A binder for this site on nitrate reductase from Alphaproteobacteria faces a mixed chemical problem. The surface is built largely from β-strands and loops, with hydrophobic side chains lying among acidic and basic ones. Covering the greasy parts is favorable, but any polar group that loses its water in the process needs a new partner.

The target sequence is: MFNKKKPNVENIRNLKIIISEKYNIPENSILSIAELACHEPNCPPIETIITERNENGKVRNWRIAKPINDIQETDINNLNNSENHNH

The starting minibinder, 67 residues long, is: MNEEEVEKEFYKAAYELFETGPRVNRKKGDKAIKYFEKAMEAEDSKEFMKYGKKFIDAVKEIARDQS

In silico complex, binder last:
Amino acid sequence: MFNKKKPNVENIRNLKIIISEKYNIPENSILSIAELACHEPNCPPIETIITERNENGKVRNWRIAKPINDIQETDINNLNNSENHNH
Amino acid sequence: MNEEEVEKEFYKAAYELFETGPRVNRKKGDKAIKYFEKAMEAEDSKEFMKYGKKFIDAVKEIARDQS
């Protein structure tokens, strides 16, 4: 019937778990993940945006120039480089 | 919209954008994410209502592009 059993929801959930463990994100922080497409030549065709809001209301985000399904642990390990680049 | 309606629609829109994983236009996605962040940073109900409504509208615009 369906070739894939893992819907986008499960991939997003799994990614949030990995990020939370890697960066010790508290349970009361909120992680949000969105996949953005750009059709212009000077931006990445697909980019994943990860947003964290902690309990104090402080917000951070990270950008990975990959679709959600292509994100690997090495991309997660390098999130601080992405955050620094967006300053 | 009253506060209950905005809050309900806000979380519905957040689920659609962030939990279902749609591939969205970069410019429209960035706009929606900006308003989401401002609403989540809101210190009072008026600020939440303001940016929450903007977020809801931005997600509806994205949904029209998906159809």

All structures and outcomes here come from a structural model, so they are plausible predictions that no experiment has checked. The starting design, which the model cannot place reliably on the target, is the initial running best. Residues belong to the binder unless marked as the target's.

## Mutant 1

Asn25 to Tyr with Glu37 to Arg gives a poorer predicted binder than the start. A loop gains an aromatic ring and a charge on helix 2 is reversed, but neither design docks convincingly, so contacts cannot explain the loss.

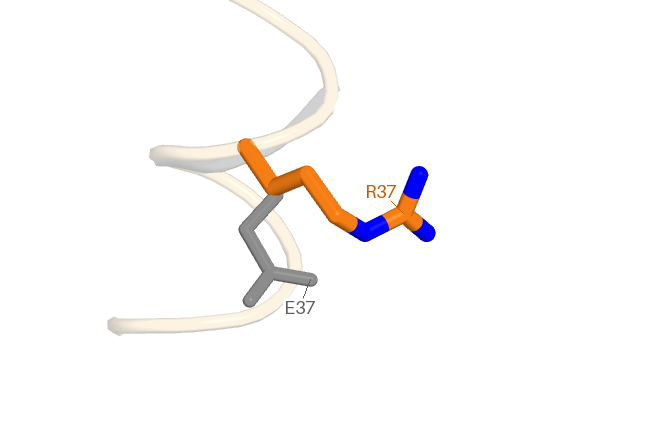
Glu37 to Arg, with the old binder overlaid on the new pose: old side chain gray, new orange, and no target residue (otherwise blue) near enough to draw. The close-ups each come from a single predicted structure, whose polar contacts are dashed; the text follows the consensus of the predictions, so the two can differ.

## Mutant 2

With Arg26 to Ser and Glu37 to Lys, the modelled interaction gets weaker. Helix 2 loses a positive charge at one position and gains one at another. The binding mode stays uncertain, and either mutation could be responsible.

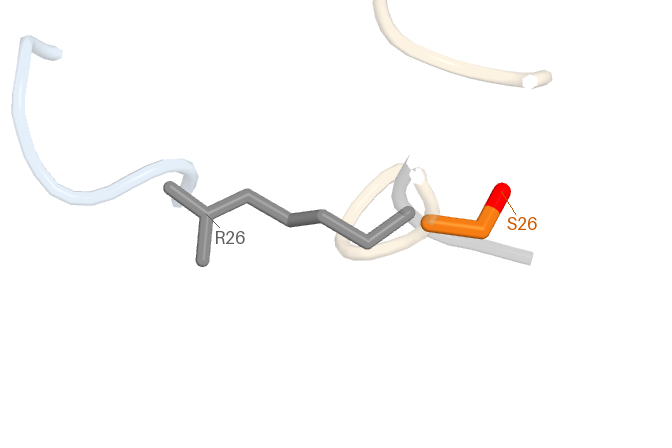
Arg26 to Ser, with the old binder overlaid on the new pose and no target residue in range.

## Mutant 3

Glu19 to Gln plus Asn25 to Val leaves predicted binding about the same. Neutralizing an acid on helix 1 and making the loop greasier does not settle the binder onto the target, and the start remains the running best.

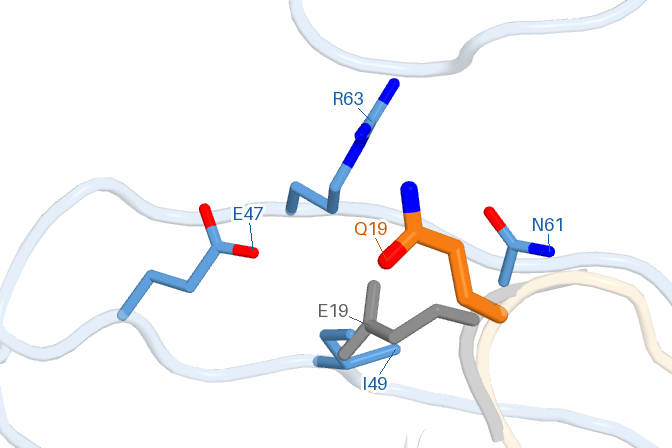
Glu19 to Gln, old binder overlaid on the new pose, with target Glu47, Ile49, Asn61 and Arg63.

## Mutant 4

Tyr15 to Gly and Arg26 to Ala make the design less likely to bind, by the model. Two large side chains disappear, and glycine tends to destabilize helices. That might matter for helix 1, though there is no trustworthy complex to inspect.

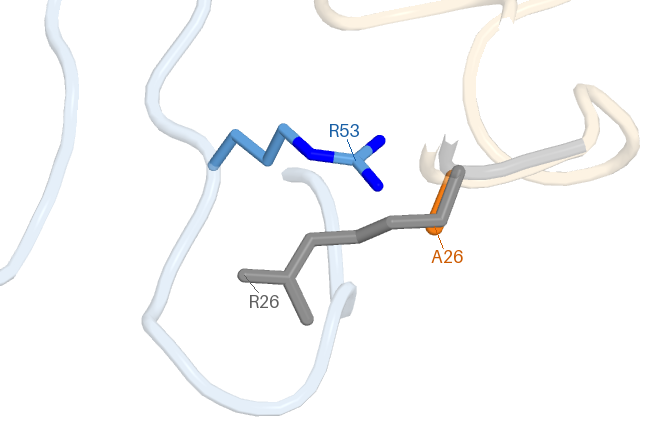
Arg26 to Ala, old binder overlaid on the new pose, with target Arg53.

## Mutant 5

Combining Phe18 to Val with Asp30 to Tyr weakens the modelled interaction. Helix 1 loses an aromatic ring while helix 2 trades a small acid for one. With the docking unresolved, the two effects cannot be separated.

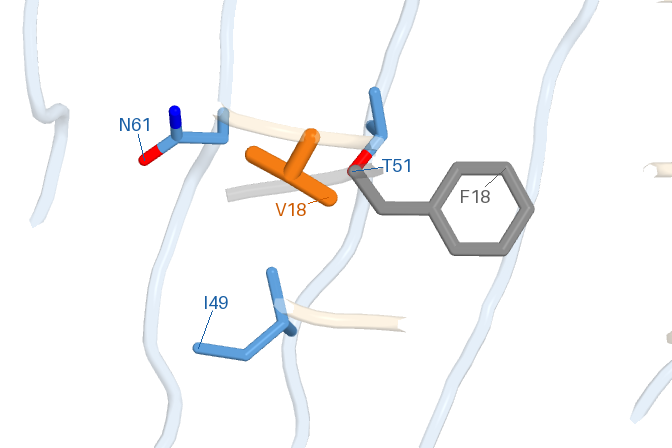
Phe18 to Val, old binder overlaid on the new pose, with target Ile49, Thr51 and Asn61.

## Mutant 6

Gly21 to Tyr, on its own, yields a poorer predicted binder. No dependable contacts are available, but glycine allows backbone angles that other residues find costly, and this loop may need that freedom.

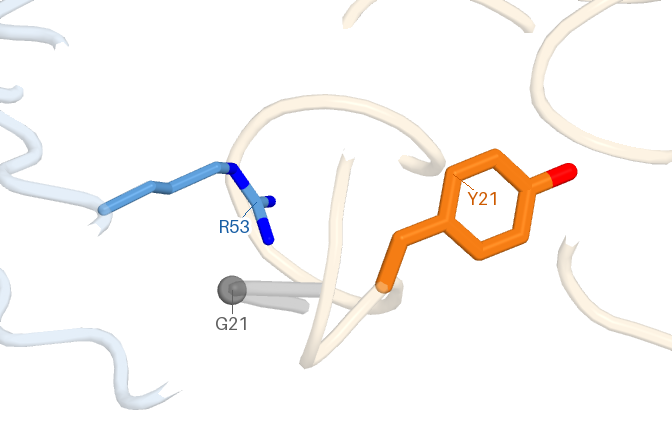
Gly21 to Tyr, old binder overlaid on the new pose, with target Arg53.

## Mutant 7

After Asp30 to Ala and Ile33 to Met, the model finds binding less likely. Both new residues generally suit a helix, so lost charge or altered shape on helix 2 seems a likelier cause than lost helicity. The placement is too uncertain to say more.

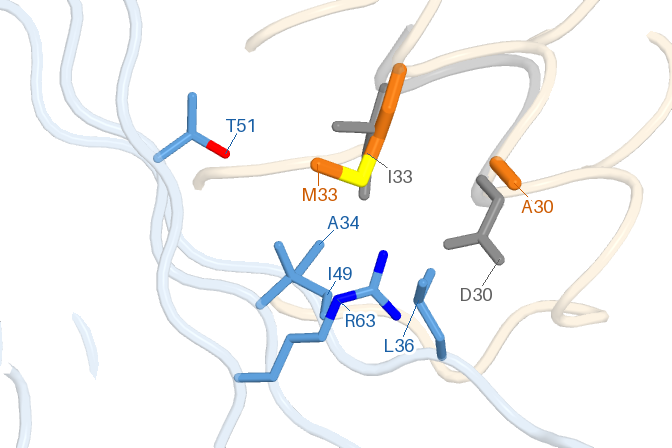
Ile33 to Met and Asp30 to Ala, with target Ala34, Leu36, Ile49, Thr51 and Arg63.

## Mutant 8

Phe18 to Ile together with Glu37 to Gln produces a weaker modelled interaction, again without a well-defined complex. Isoleucine keeps position 18 hydrophobic but lacks the flat ring, although the second mutation clouds that comparison.

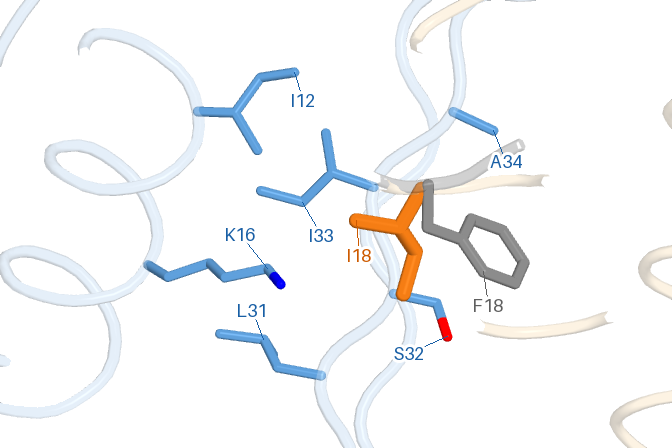
Phe18 to Ile, with target Ile12, Lys16 and Leu31 through Ala34.

## Mutant 9

Phe18 to Asn alone is a poorer predicted binder than the start. Contacts remain unreliable, but this time the loss belongs to one position. Along with the valine and isoleucine mutants, it suggests that a large aromatic side chain is useful here.

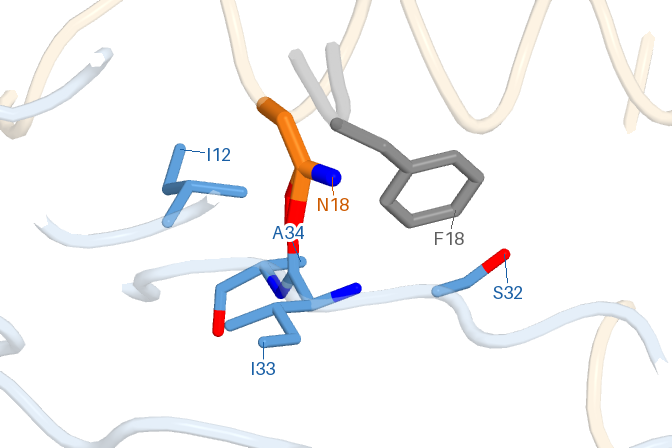
Phe18 to Asn, with target Ile12, Ser32, Ile33 and Ala34.

## Mutant 10

Arg26 to Lys with Glu37 to Met makes a far better predicted binder, which becomes the running best. Where the start had no settled position, this design has a definite one.

Lys26, early in helix 2, lies against target Leu36, Cys38 and Cys43 and forms a salt bridge with target Glu47. Its backbone also hydrogen-bonds to that of target Ala37. Lysine suits such a spot, offering a hydrocarbon stem to the nonpolar residues and a charged tip to the acid. Target Arg63 puts a like charge nearby, and lysine may fit beside it more easily than the bulkier arginine.

Further along the helix, Met37 rests on target Val59 and Asn61. A flexible, nonpolar side chain plausibly covers this patch at a lower desolvation cost than glutamate. That fits the earlier losses with arginine, lysine and glutamine here, but neither mutation is tested alone, so the credit belongs to the pair.

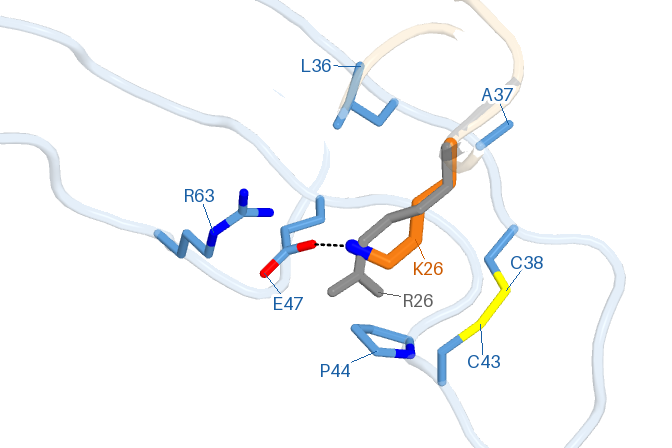
Arg26 to Lys, with target Leu36, Ala37, Cys38, Cys43, Glu47 and Arg63.

## Mutant 11

Adding Asn25 to Asp and Asp44 to Glu strengthens the modelled interaction, and both are carried forward. Loop residue 25 only grazes target Ala37 and His39 in either form, while loop residue 44 has no lasting contact before or after.

The new contacts appear elsewhere: Lys27 forms a salt bridge with target Glu40, and Met37 now also reaches target Arg60. The benefit may be indirect, perhaps through a shift in the loop leading into helix 2, since the mutated residues' own contacts do not explain it.

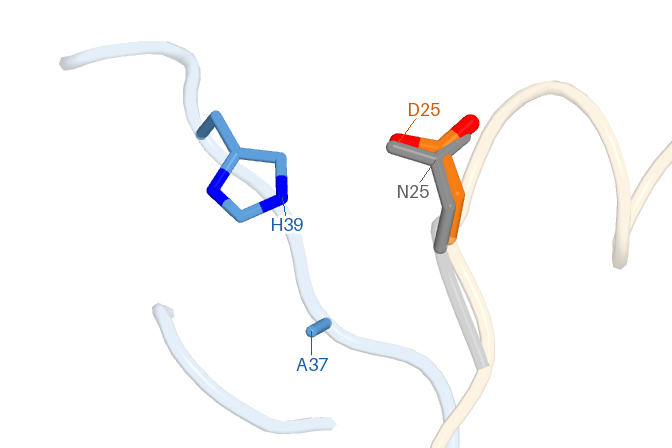
Asn25 to Asp, with target Ala37 and His39.

## Mutant 12

Val24 to Trp and Asp30 to Glu leave the design far less likely to bind, by the model. In the running best, Val24 makes backbone-to-backbone hydrogen bonds with target Glu35 and Ala37, and Asp30 forms a salt bridge with target Arg63. The mutant no longer docks reliably.

Valine favors the extended backbone that such strand pairing needs, and bulky tryptophan may disturb it. Glutamate keeps the charge at position 30, but its extra methylene could misplace the carboxylate. Either or both may be at fault.

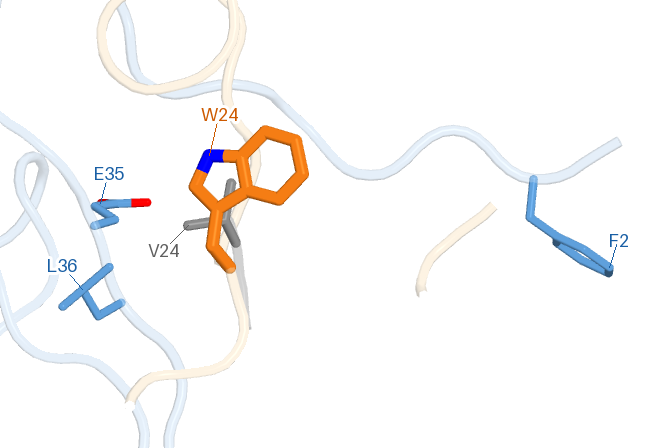
Val24 to Trp, with target Phe2, Glu35 and Leu36.

## Mutant 13

The single mutation Glu19 to Leu makes the modelled interaction far weaker. Glu19 ties helix 1 to target Lys16 through a salt bridge that leucine cannot form, and the mutant loses its defined placement, so this charge pair probably matters. Glutamine here made little difference in mutant 3, but it came with another mutation, in a design with no established interface to lose.

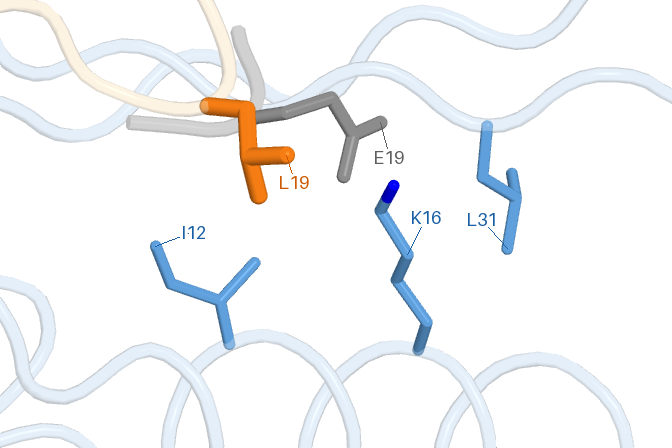
Glu19 to Leu, with target Ile12, Lys16 and Leu31.

## Mutant 14

Glu16 to Asp plus Arg23 to Met gives a far poorer predicted binder. Arg23, in the loop, lies across target Ala37 and Ile46 and forms a salt bridge with target Glu35. Methionine touches all three and avoids the like charge of target Lys5, but gives up the salt bridge.

Meanwhile, Asp16 on helix 1 meets target Phe2, where Glu16 had no steady partner, and Val24 gains contact with target Leu36. The added packing apparently cannot repay the lost charge pair, although aspartate's low helix propensity may also contribute.

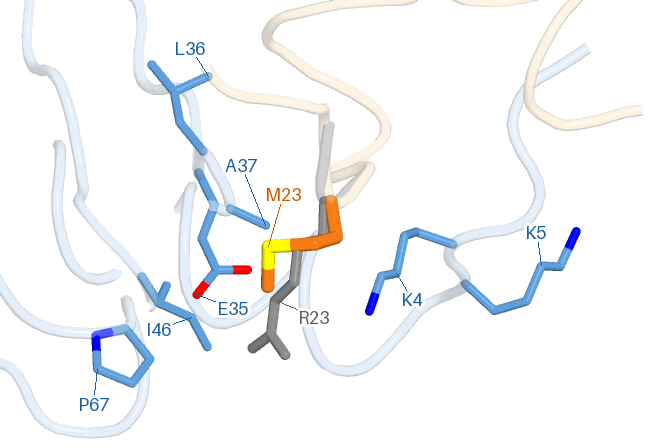
Arg23 to Met, with target Lys5, Glu35, Ala37, Ile46 and their neighbors.

## Mutant 15

With Val24 to Asp and Met40 to Leu, predicted binding falls sharply. Met40, on helix 2, had packed against target Arg53 and hydrogen-bonded to it through its backbone, while Val24 paired with the target strand. The model cannot confidently position the mutant. Aspartate is a poor strand former, and branched leucine may not fit where methionine does, but the two explanations remain entangled.

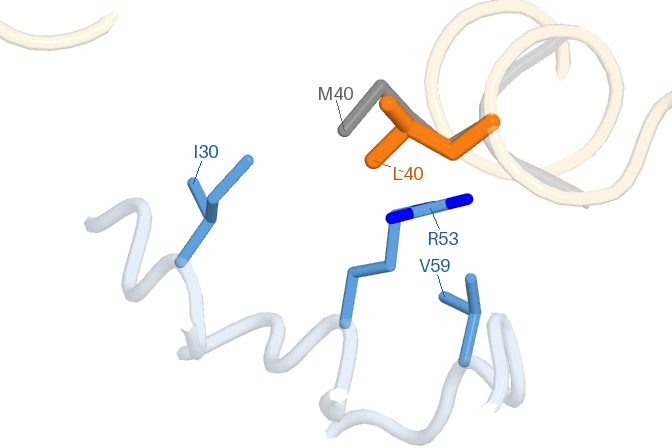
Met40 to Leu, the mutant overlaid on the earlier pose, with target Ile30, Arg53 and Val59.

## Mutant 16

Phe36 to Tyr is a better predicted binder and takes over as the running best. The ring on helix 2 still sits against target Ser32 and Thr51, and the residue now also hydrogen-bonds to that serine. Tyrosine seems well matched to this hydroxyl-bearing patch, adding a polar partner while keeping the packing. Glu41 also picks up a hydrogen bond to target Asn86.

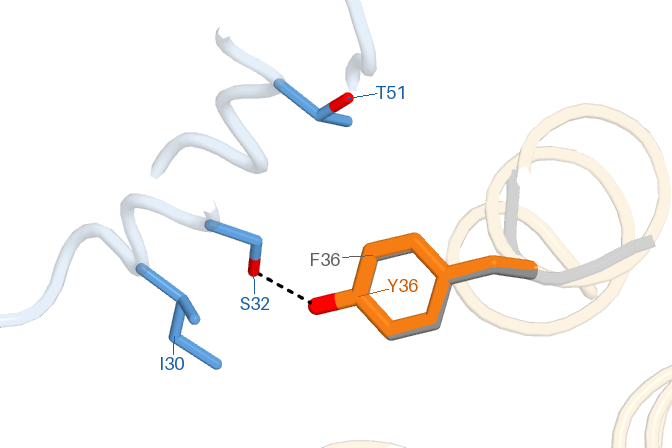
Phe36 to Tyr, with target Ile30, Ser32 and Thr51.

## What the target wants

The best design overall is mutant 16, which carries Asn25 to Asp, Arg26 to Lys, Phe36 to Tyr, Glu37 to Met and Asp44 to Glu. It is a far better predicted binder than the start, with a confidently modelled interface.

Its sequence is: MNEEEVEKEFYKAAYELFETGPRVDKKKGDKAIKYYMKAMEAEESKEFMKYGKKFIDAVKEIARDQS

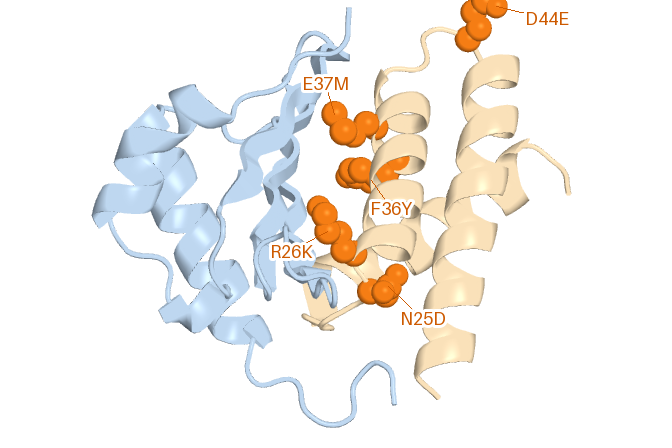
The final complex, with the target pale blue, the binder pale orange and side chains that differ from the start as orange spheres.

The predictions favor a helix 2 that lays nonpolar and aromatic side chains across the target's strands: Ile33 on target Ile49, Tyr36 on target Ser32 and Thr51, Met37 on target Val59, and Met40 against target Arg53. From helix 1, aromatic Phe18 covers target Ser32 and Ala34. In the loop, they favor glycine at 21, whose backbone bonds to target Asn8, and valine at 24 for pairing with the target strand.

Around this core, the model prefers complementary charges: acids at 19 and 30 for target Lys16 and Arg63, and bases at 23, 26 and 27 for target Glu35, Glu47 and Glu40, respectively.

Single mutations argue against asparagine at 18, leucine at 19 and tyrosine at 21. Paired mutations caution, less directly, against replacing Arg23, Val24, Asp30 or Met40, and against a charged residue at 37. Overall, the predictions favor adding polar partners while preserving packing, and disfavor trading a salt bridge for more hydrophobic surface.